The target is a nucleotidyltransferase family protein from a Gammaproteobacteria bacterium.

Target sequence: MNEDFEQLLTTLTQHDVQFLLVGGVALGIHGLQRATGDIDIWSKPDATNAQRIHDALREFGMSLAAFDVTPKDFATPGRVVQFGVPPRRVDVITSIEGVEFDEAWDSRADMTVAGCRVPVISLNDLLRNKEAVGRPQDEVDVRTIRHELERRGQGR

Starting binder sequence: MEVLIKYDKNSKKLKIIILDDDGKKVLEFEVPSIDEMDEAWEWYREKVDEIAKELNYEFYLSPEE

Co-folded model of the target and the binder:
Amino acid sequence: MNEDFEQLLTTLTQHDVQFLLVGGVALGIHGLQRATGDIDIWSKPDATNAQRIHDALREFGMSLAAFDVTPKDFATPGRVVQFGVPPRRVDVITSIEGVEFDEAWDSRADMTVAGCRVPVISLNDLLRNKEAVGRPQDEVDVRTIRHELERRGQGR
Amino acid sequence: MEVLIKYDKNSKKLKIIILDDDGKKVLEFEVPSIDEMDEAWEWYREKVDEIAKELNYEFYLSPEE
């Protein structure tokens, strides 16, 4: 994971933002593929958390005012806000396909990344998400996740 | 040059904002009725490349695999 992403995660944690790592970085943290050039942050869409992530992203150095990004963008389900381009693209998402935030939160994996406790979507919920999206790359990820889950079940 | 995309799945609106190196908006663009974020991403890539060429900015869009 690159140093800019590590600093972002530290800043989100310091601001008590309620979020889950999802997407390719989450797969990498679970040991199933290499980290991608972007990071996907699933932020809980409520008014308090929306203010927290807005403050955190501003402290991190994002040009929120110049981009007309307000806390409402993070409080509204179904929003995607993408900052930058690969290899440093940051996606902040308020909904993902196939999974509800509170259910994913309850099942999350709290993992240590660069000395920081980071909430990561569970493999089961990531599978549900990728199955619901259904893009060709997601179908590859679905097979990888299913294989790993079956391997763990065979090792009972 | 900095780029931001906002997409709302409910309204299906895509908004693109591009800032120059001084933080000034050089583009603000809104497209209604994009059904999926993947479709929005493809449209965005084509338009941003086209606009970057017209404004003489170098800009790279790479698909993430």
């Amino acid at each position: 994971m690159n140093e800019d992403f590590e600093q972002l995660l530290t800043t989100l944690t310091q601001h008590d933002v309620q979020f889950l790592l999802v997407g390719g970085v989450a797969l990498g943290i679970h040991g199933l593929q290499r980290a991608t050039g972007d990071i996907d942050i699933w932020s809980k869409p409520d008014a308090t958390n929306a203010q927290r992530i807005h403050d955190a992203l501003r402290e991190f150095g994002m040009s929120l005012a110049a981009f007309d990004v307000t806390p409402k963008d993070f409080a509204t389900p179904g929003r995607v806000v993408q900052f930058g381009v690969p290899p440093r693209r940051v996606d902040v998402i308020t909904s993902i396909e196939g999974v509800e935030f509170d259910e994913a939160w309850d099942s999350r994996a709290d993992m240590t990344v660069a000395g920081c406790r980071v909430p990561v979507i569970s493999l089961n919920d990531l599978l549900r998400n990728k199955e619901a999206v259904g893009r060709p790359q997601d179908e590859v990820d679905v097979r990888t996740i299913r294989h790993e889950l079956e391997r763990r079940g065979q090792g009972r | 040059m900095e780029v931001l995309i906002k997409y709302d799945k409910n309204s299906k609106k895509l908004k693109i904002i591009i800032l120059d190196d001084d933080g000034k908006k050089v583009l603000e663009f809104e497209v209604p009725s994009i059904d999926e974020m993947d479709e929005a991403w493809e449209w965005y890539r084509e338009k941003v490349d086209e606009i970057a060429k017209e404004l003489n900015y170098e800009f790279y869009l790479s698909p993430e695999e």

All structures and binding effects described here are computed, and only experiments could confirm them.

## Mutant 1: K25E

K25E causes a large predicted loss in binding relative to the starting design, which remains the parent sequence. Binder Lys25, in a loop, forms a salt bridge with target Asp68, and the mutant has no reliably modelled complex. Glutamate probably turns this attraction into repulsion, at a site already close to the binder's acidic Glu28.

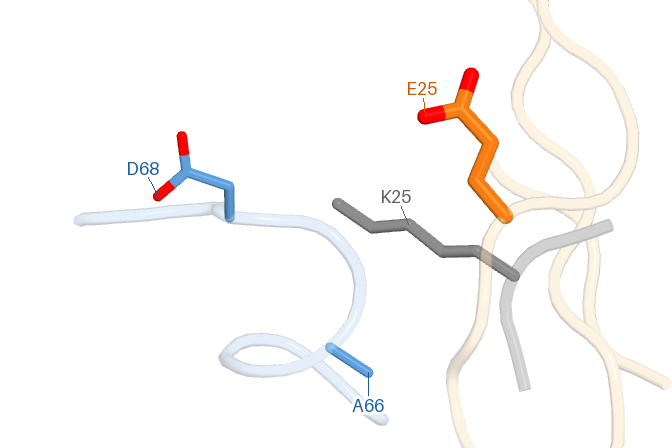
K25E near target Ala66 and Asp68, with the old side chain in gray, the new one in orange and target residues in blue. Each close-up shows one of several predicted models, with close polar atoms joined by dashes; the text goes by what most predictions agree on, which may be fewer bonds.

## Mutant 2: L55N

With L55N, predicted binding is stronger, and this mutant becomes the parent sequence. Position 55 lies in the binder's helix, where neither leucine nor the more polar asparagine makes persistent contact with the target. Binder Val3 gains a contact with target Val85, so the effect may be indirect, but the contacts offer no clear explanation.

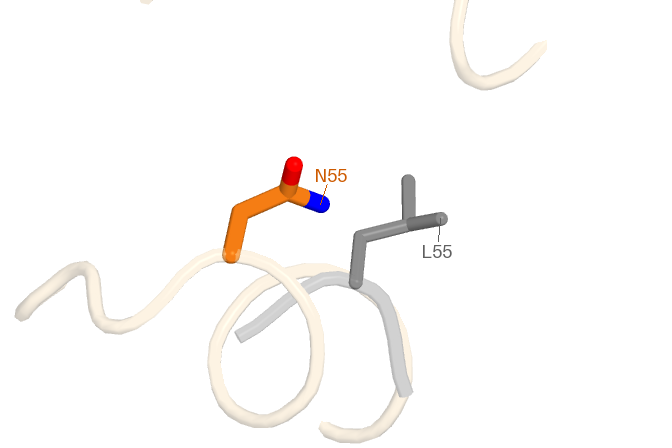
L55N, with the old binder superimposed on the new pose and no target residue near enough to draw.

## Mutant 3: Y7F, L19Y, E28A

Combining Y7F, L19Y and E28A is far inferior by the score, and the parent sequence is retained. In the parent, first-strand Tyr7 lies against target Val80 and shares a backbone hydrogen bond with it. Second-strand Leu19 rests on target Ala66 and Phe67, while third-strand Glu28 sits near target Asp68.

The mutant cannot be placed reliably on the target. Removing the charge of Glu28 should ease repulsion, so crowding by Tyr19 or loss of the Tyr7 hydroxyl seems a likelier cause, although none is tested alone.

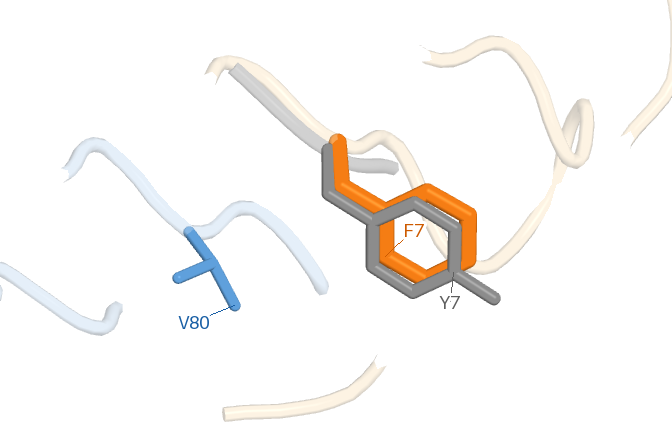
Y7F beside target Val80.

## Mutant 4: K9E

K9E gives a predicted loss and is not carried forward. Lys9, in the loop after the binder's first strand, forms a salt bridge with target Glu97 and a hydrogen bond to the backbone of target Ser95. Glutamate keeps the backbone hydrogen bond and packing with target Gly78 but loses both other interactions, suggesting that this site needs a positively charged donor.

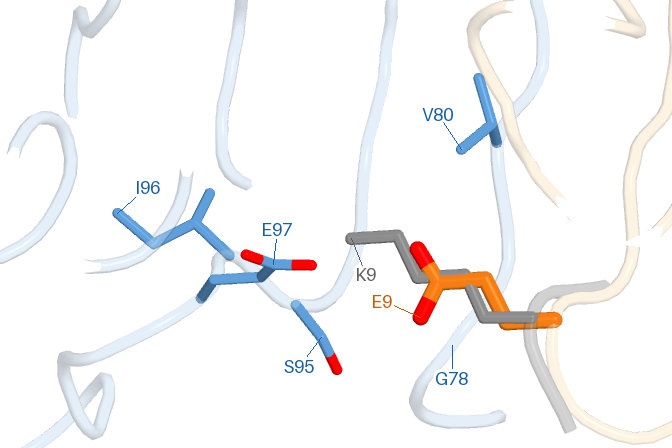
K9E among target Gly78, Val80, Ser95, Ile96 and Glu97.

## Mutant 5: I5L, D8P, E28A

Predicted binding is much weaker with I5L, D8P and E28A, leaving the parent sequence unchanged. Binder Ile5 pairs through its backbone with target Gln82, Asp8 forms a salt bridge with target Arg79, and Glu28 lies near target Asp68. No dependable binding arrangement emerges for the mutant. Proline removes the charge at position 8 and could distort the end of the first strand, making it a plausible but unproven cause.

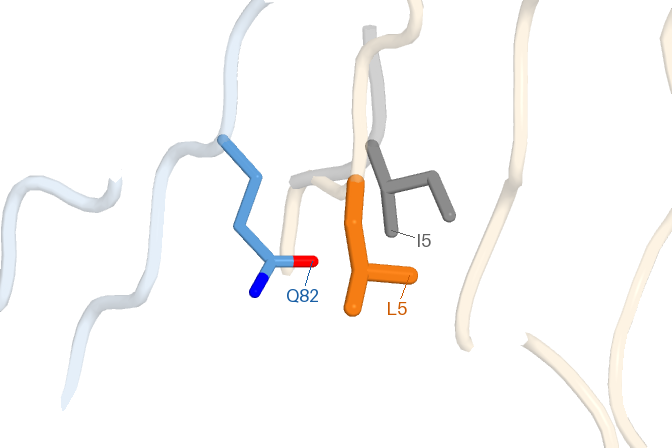
I5L beside target Gln82.

## Mutant 6: K6F, N10S, Y60L

The mutant carrying K6F, N10S and Y60L is inferior by the score and is set aside. First-strand Lys6 forms a salt bridge with target Asp73 and a hydrogen bond to the backbone of target Asp68. Phenylalanine lies against target Asp73, Arg79 and Val81 but makes neither bond.

In the adjoining loop, Ser10 lacks the hydrogen bond from Asn10 to the backbone of target Pro77. Fourth-strand Leu60 loses the marginal contact of Tyr60 with target Val85. Binder Val3 and Leu4 also lose contact with target Val85 and Val69, respectively. The missing polar bonds may explain the result, but individual contributions are unresolved.

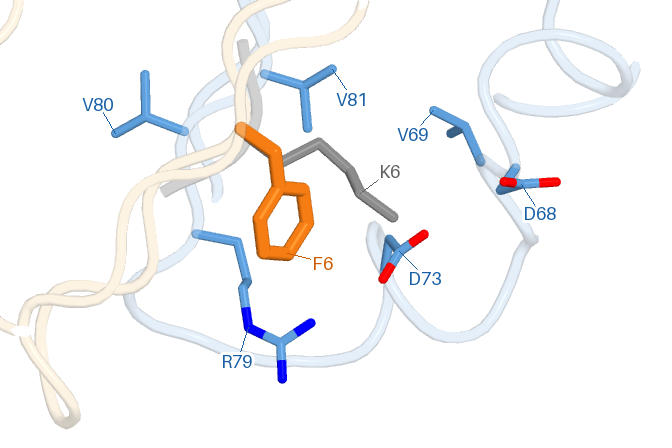
K6F near target Asp68, Val69, Asp73, Arg79 and Val81.

## Mutant 7: K9D

K9D weakens predicted binding, so the parent sequence keeps Lys9. Like glutamate, aspartate preserves the contacts with target Gly78 while losing those with Ser95 and Glu97. Binder Met37 also loses contact with target Gln82. Acidic side chains of both lengths are now disfavored, which points to charge as the problem.

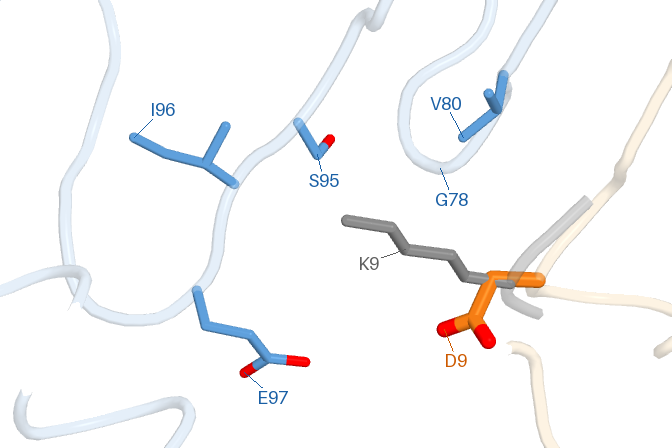
K9D among target Gly78, Val80, Ser95, Ile96 and Glu97.

## Mutant 8: L4Y

A large predicted loss follows L4Y, and the mutation is discarded. Leu4 projects from the binder's first strand into a hydrophobic patch formed by target Phe67, Val69, Val81 and Phe83. With tyrosine, the binder's placement becomes uncertain. The larger, rigid ring and its polar hydroxyl may not fit here without pushing the paired strands apart.

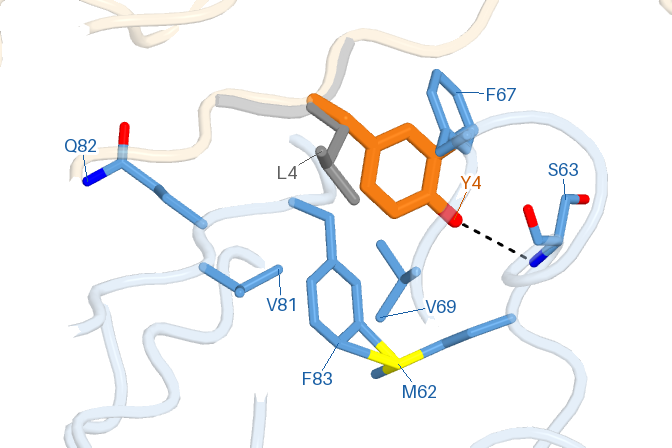
L4Y with target Phe67, Val69, Val81, Phe83 and their neighbors.

## Mutant 9: D8E

D8E is inferior to the parent sequence by the score and is not kept. Both aspartate and glutamate contact target Arg79 and form a salt bridge with it. However, neighboring binder Lys9 loses its hydrogen bond to the backbone of target Ser95. The extra methylene may shift the start of the loop, so conserving charge appears insufficient.

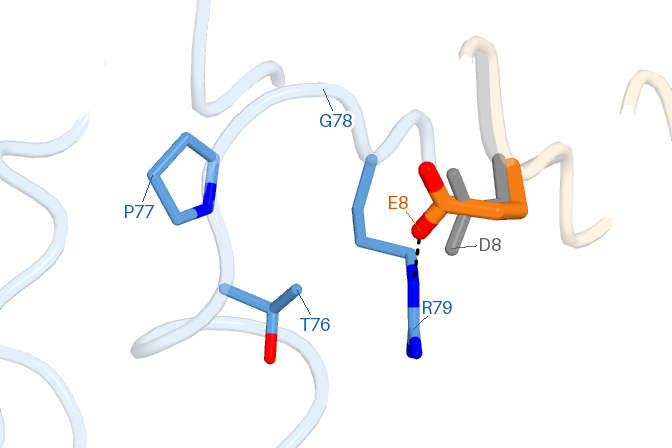
D8E near target Thr76, Pro77, Gly78 and Arg79.

## Mutant 10: I5Y, L19Q, D38E

Together, I5Y, L19Q and D38E make predicted binding far weaker, and the parent sequence stands. In the parent, Ile5 shares a backbone hydrogen bond with target Gln82, Leu19 covers target Ala66 and Phe67, and helical Asp38 only grazes target Arg135. The mutant yields no trustworthy model of the complex. Tyrosine could crowd the strand pairing, and glutamine brings a polar amide to a hydrophobic surface, but these effects cannot be separated.

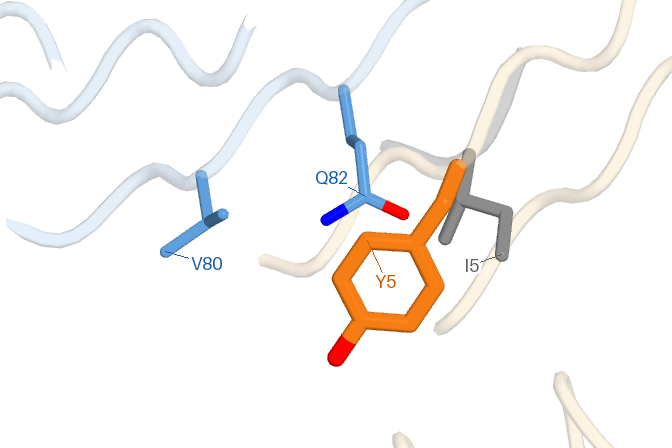
I5Y beside target Val80 and Gln82.

## Mutant 11: L4A, I5L, E65R

L4A, I5L and E65R together give a predicted gain, and all three enter the parent sequence. Ala4 still touches target Phe67 and Phe83 but no longer reaches Val69 or Val81. Leu5 keeps the backbone hydrogen bond to target Gln82 and adds packing against it. At the binder's C terminus, Glu65 has no lasting target contact, whereas Arg65 lies against target Asp4 and Phe60, forming a salt bridge with the former and a hydrogen bond to the backbone of the latter.

Elsewhere, binder Val3 trades target Val85 for Gly84, and binder Lys6 and Trp41 gain contacts with target Val69 and Arg89, respectively. The new terminal anchor may contribute, but no single mutation can be credited. Leu5 is evidently tolerated in this setting, making it a less likely cause of the loss in mutant 5.

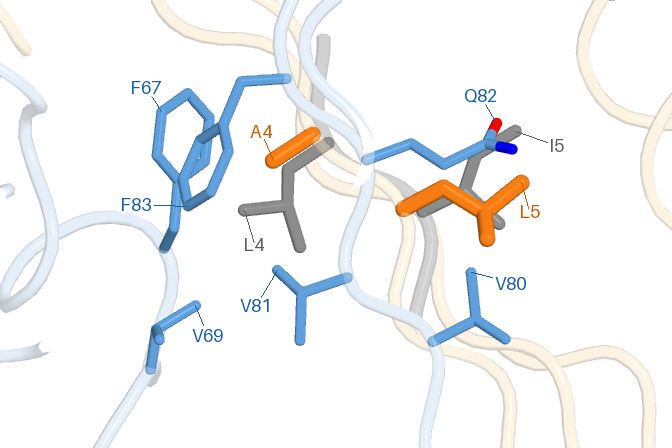
L4A and I5L near target Phe67, Val69, Val81, Gln82 and Phe83.

## Mutant 12: D38E

Predicted binding is essentially unchanged by D38E, and the parent sequence keeps Asp38. In the current complex, this helical residue contacts target Arg135 through packing and a salt bridge, and glutamate does the same. The flexible arginine can probably accommodate either length, which also argues against D38E as the main problem in mutant 10.

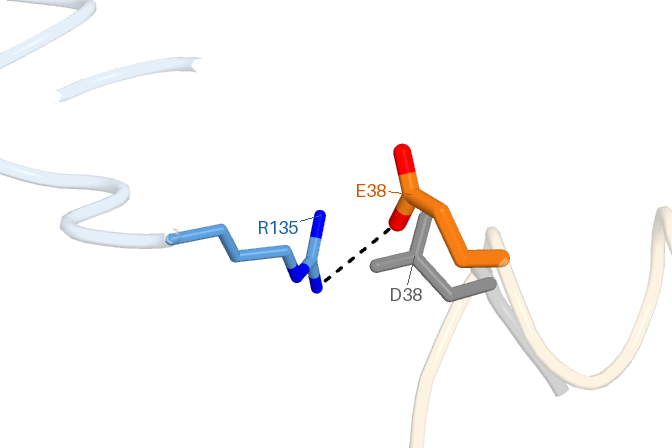
D38E beside target Arg135.

## Mutant 13: E2N, A4Y, Y7V

The combination of E2N, A4Y and Y7V produces a large predicted loss and is dropped. All three sit in the binder's first strand. Glu2 hydrogen-bonds to target Ser63 and touches Phe67, Ala4 faces target Phe67 and Phe83, and Tyr7 pairs with the backbone of target Val80. The mutant has no well-defined position on the target. Tyr4 alone has a similar effect in mutant 8, so it may be sufficient here, though the other mutations could contribute.

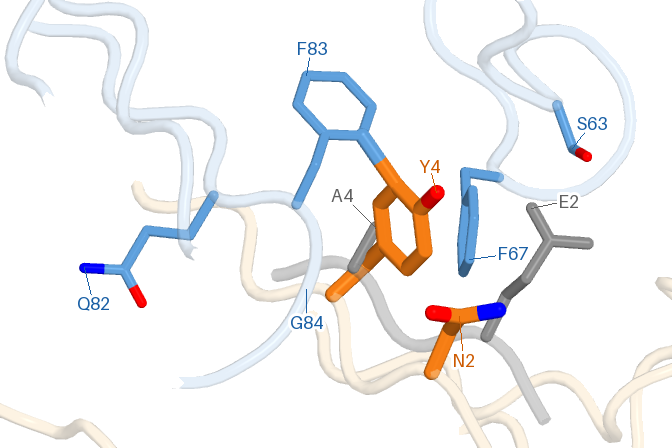
A4Y and E2N near target Ser63, Phe67, Gln82, Phe83 and Gly84.

## Mutant 14: K15R

K15R is about level with the parent sequence by the score and is not adopted. Lys15, in the binder's second strand, forms a salt bridge with target Asp68. Arginine keeps it and adds packing against the same residue without evident benefit, suggesting that either positive side chain serves.

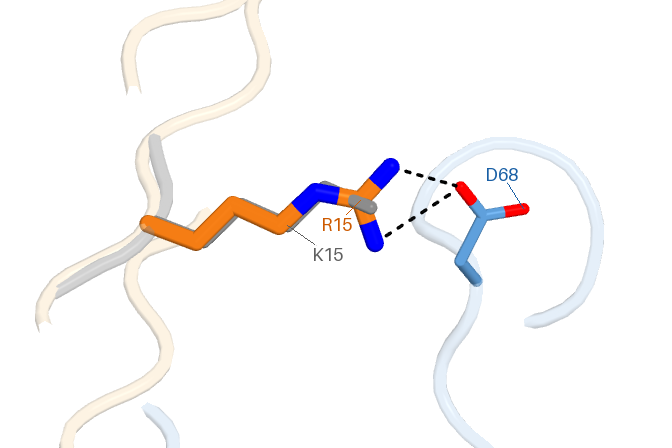
K15R beside target Asp68.

## Mutant 15: W41E

W41E brings a large predicted gain, and the mutant becomes the parent sequence. Trp41, on the binder's helix, rests against target Pro86 and Arg89. Glutamate replaces this packing with a salt bridge to Arg89 and a hydrogen bond to target Gln82, while binder Phe59 gains contact with target Val85. This polar surface appears to suit a carboxylate better than a bulky ring, even with the like charge of target Asp91 nearby.

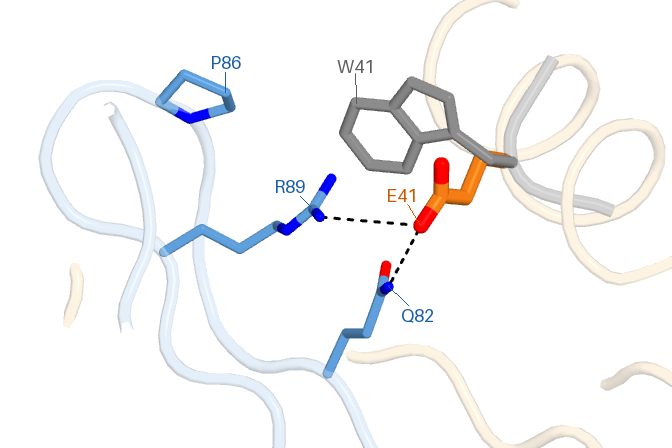
W41E near target Gln82, Pro86 and Arg89.

## Mutant 16: V3K

Predicted binding is weaker with V3K, so the parent sequence keeps Val3. This first-strand valine lies against target Gly84 and pairs with its backbone. Lysine retains the pairing and adds hydrogen bonds to target Gln82 and the Gly84 backbone, but loses the packing. Binder Lys9, Asn10 and Tyr44 also lose their hydrogen bonds to the backbones of target Ser95, Pro77 and Gly84, respectively. The local additions seem to come at the expense of the wider fit.

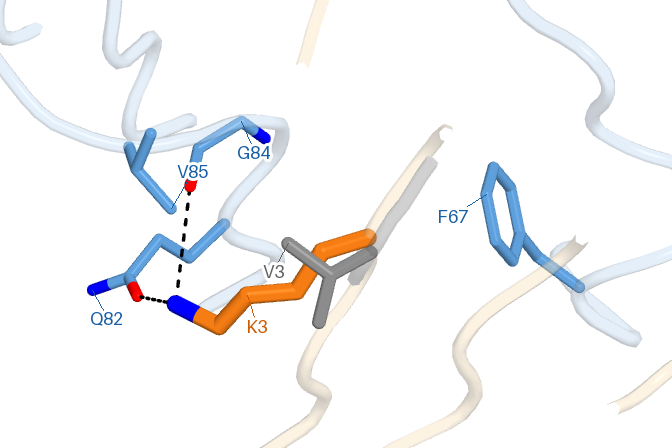
V3K near target Phe67, Gln82, Gly84 and Val85.

## Final design and target preferences

The best design is mutant 15, which carries L4A, I5L, W41E, L55N and E65R. Its interface is modelled with confidence, and its predicted binding is much stronger than that of the starting design.

Final binder sequence: MEVALKYDKNSKKLKIIILDDDGKKVLEFEVPSIDEMDEAEEWYREKVDEIAKENNYEFYLSPER

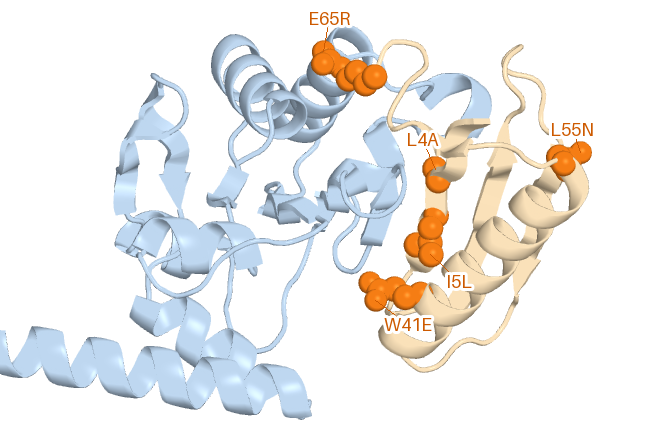
The final complex, with the target in pale blue, the binder in pale orange and side chains that differ from the start as orange spheres.

The predictions favor a binder whose first strand and adjoining loop pair through the backbone with target Gly84, Gln82, Val80 and Gly78. Modest nonpolar side chains suit this strand: valine at binder position 3, alanine or leucine at 4, and leucine or isoleucine at 5. Binder Ile17 and Leu19 cover target Phe67, although their contributions are not isolated.

Around this core, the predictions favor complementary charges. Positive residues at binder positions 6 and 9 meet target Asp73 and Glu97, those at 15 and 25 meet Asp68, and Arg65 reaches Asp4. On the acidic side, the preferred residues are aspartate at 8 for target Arg79, either aspartate or glutamate at 38 for Arg135, and especially glutamate at 41 for Arg89 and Gln82. Asparagine is favored over leucine at 55, away from the interface.

The predictions argue against acidic residues at binder positions 9 and 25, tyrosine at 4, lysine at 3 and glutamate at 8. Proline at 8, phenylalanine at 6, tyrosine at 5 and replacements of Leu19 also warrant caution, though they are tested only in combination.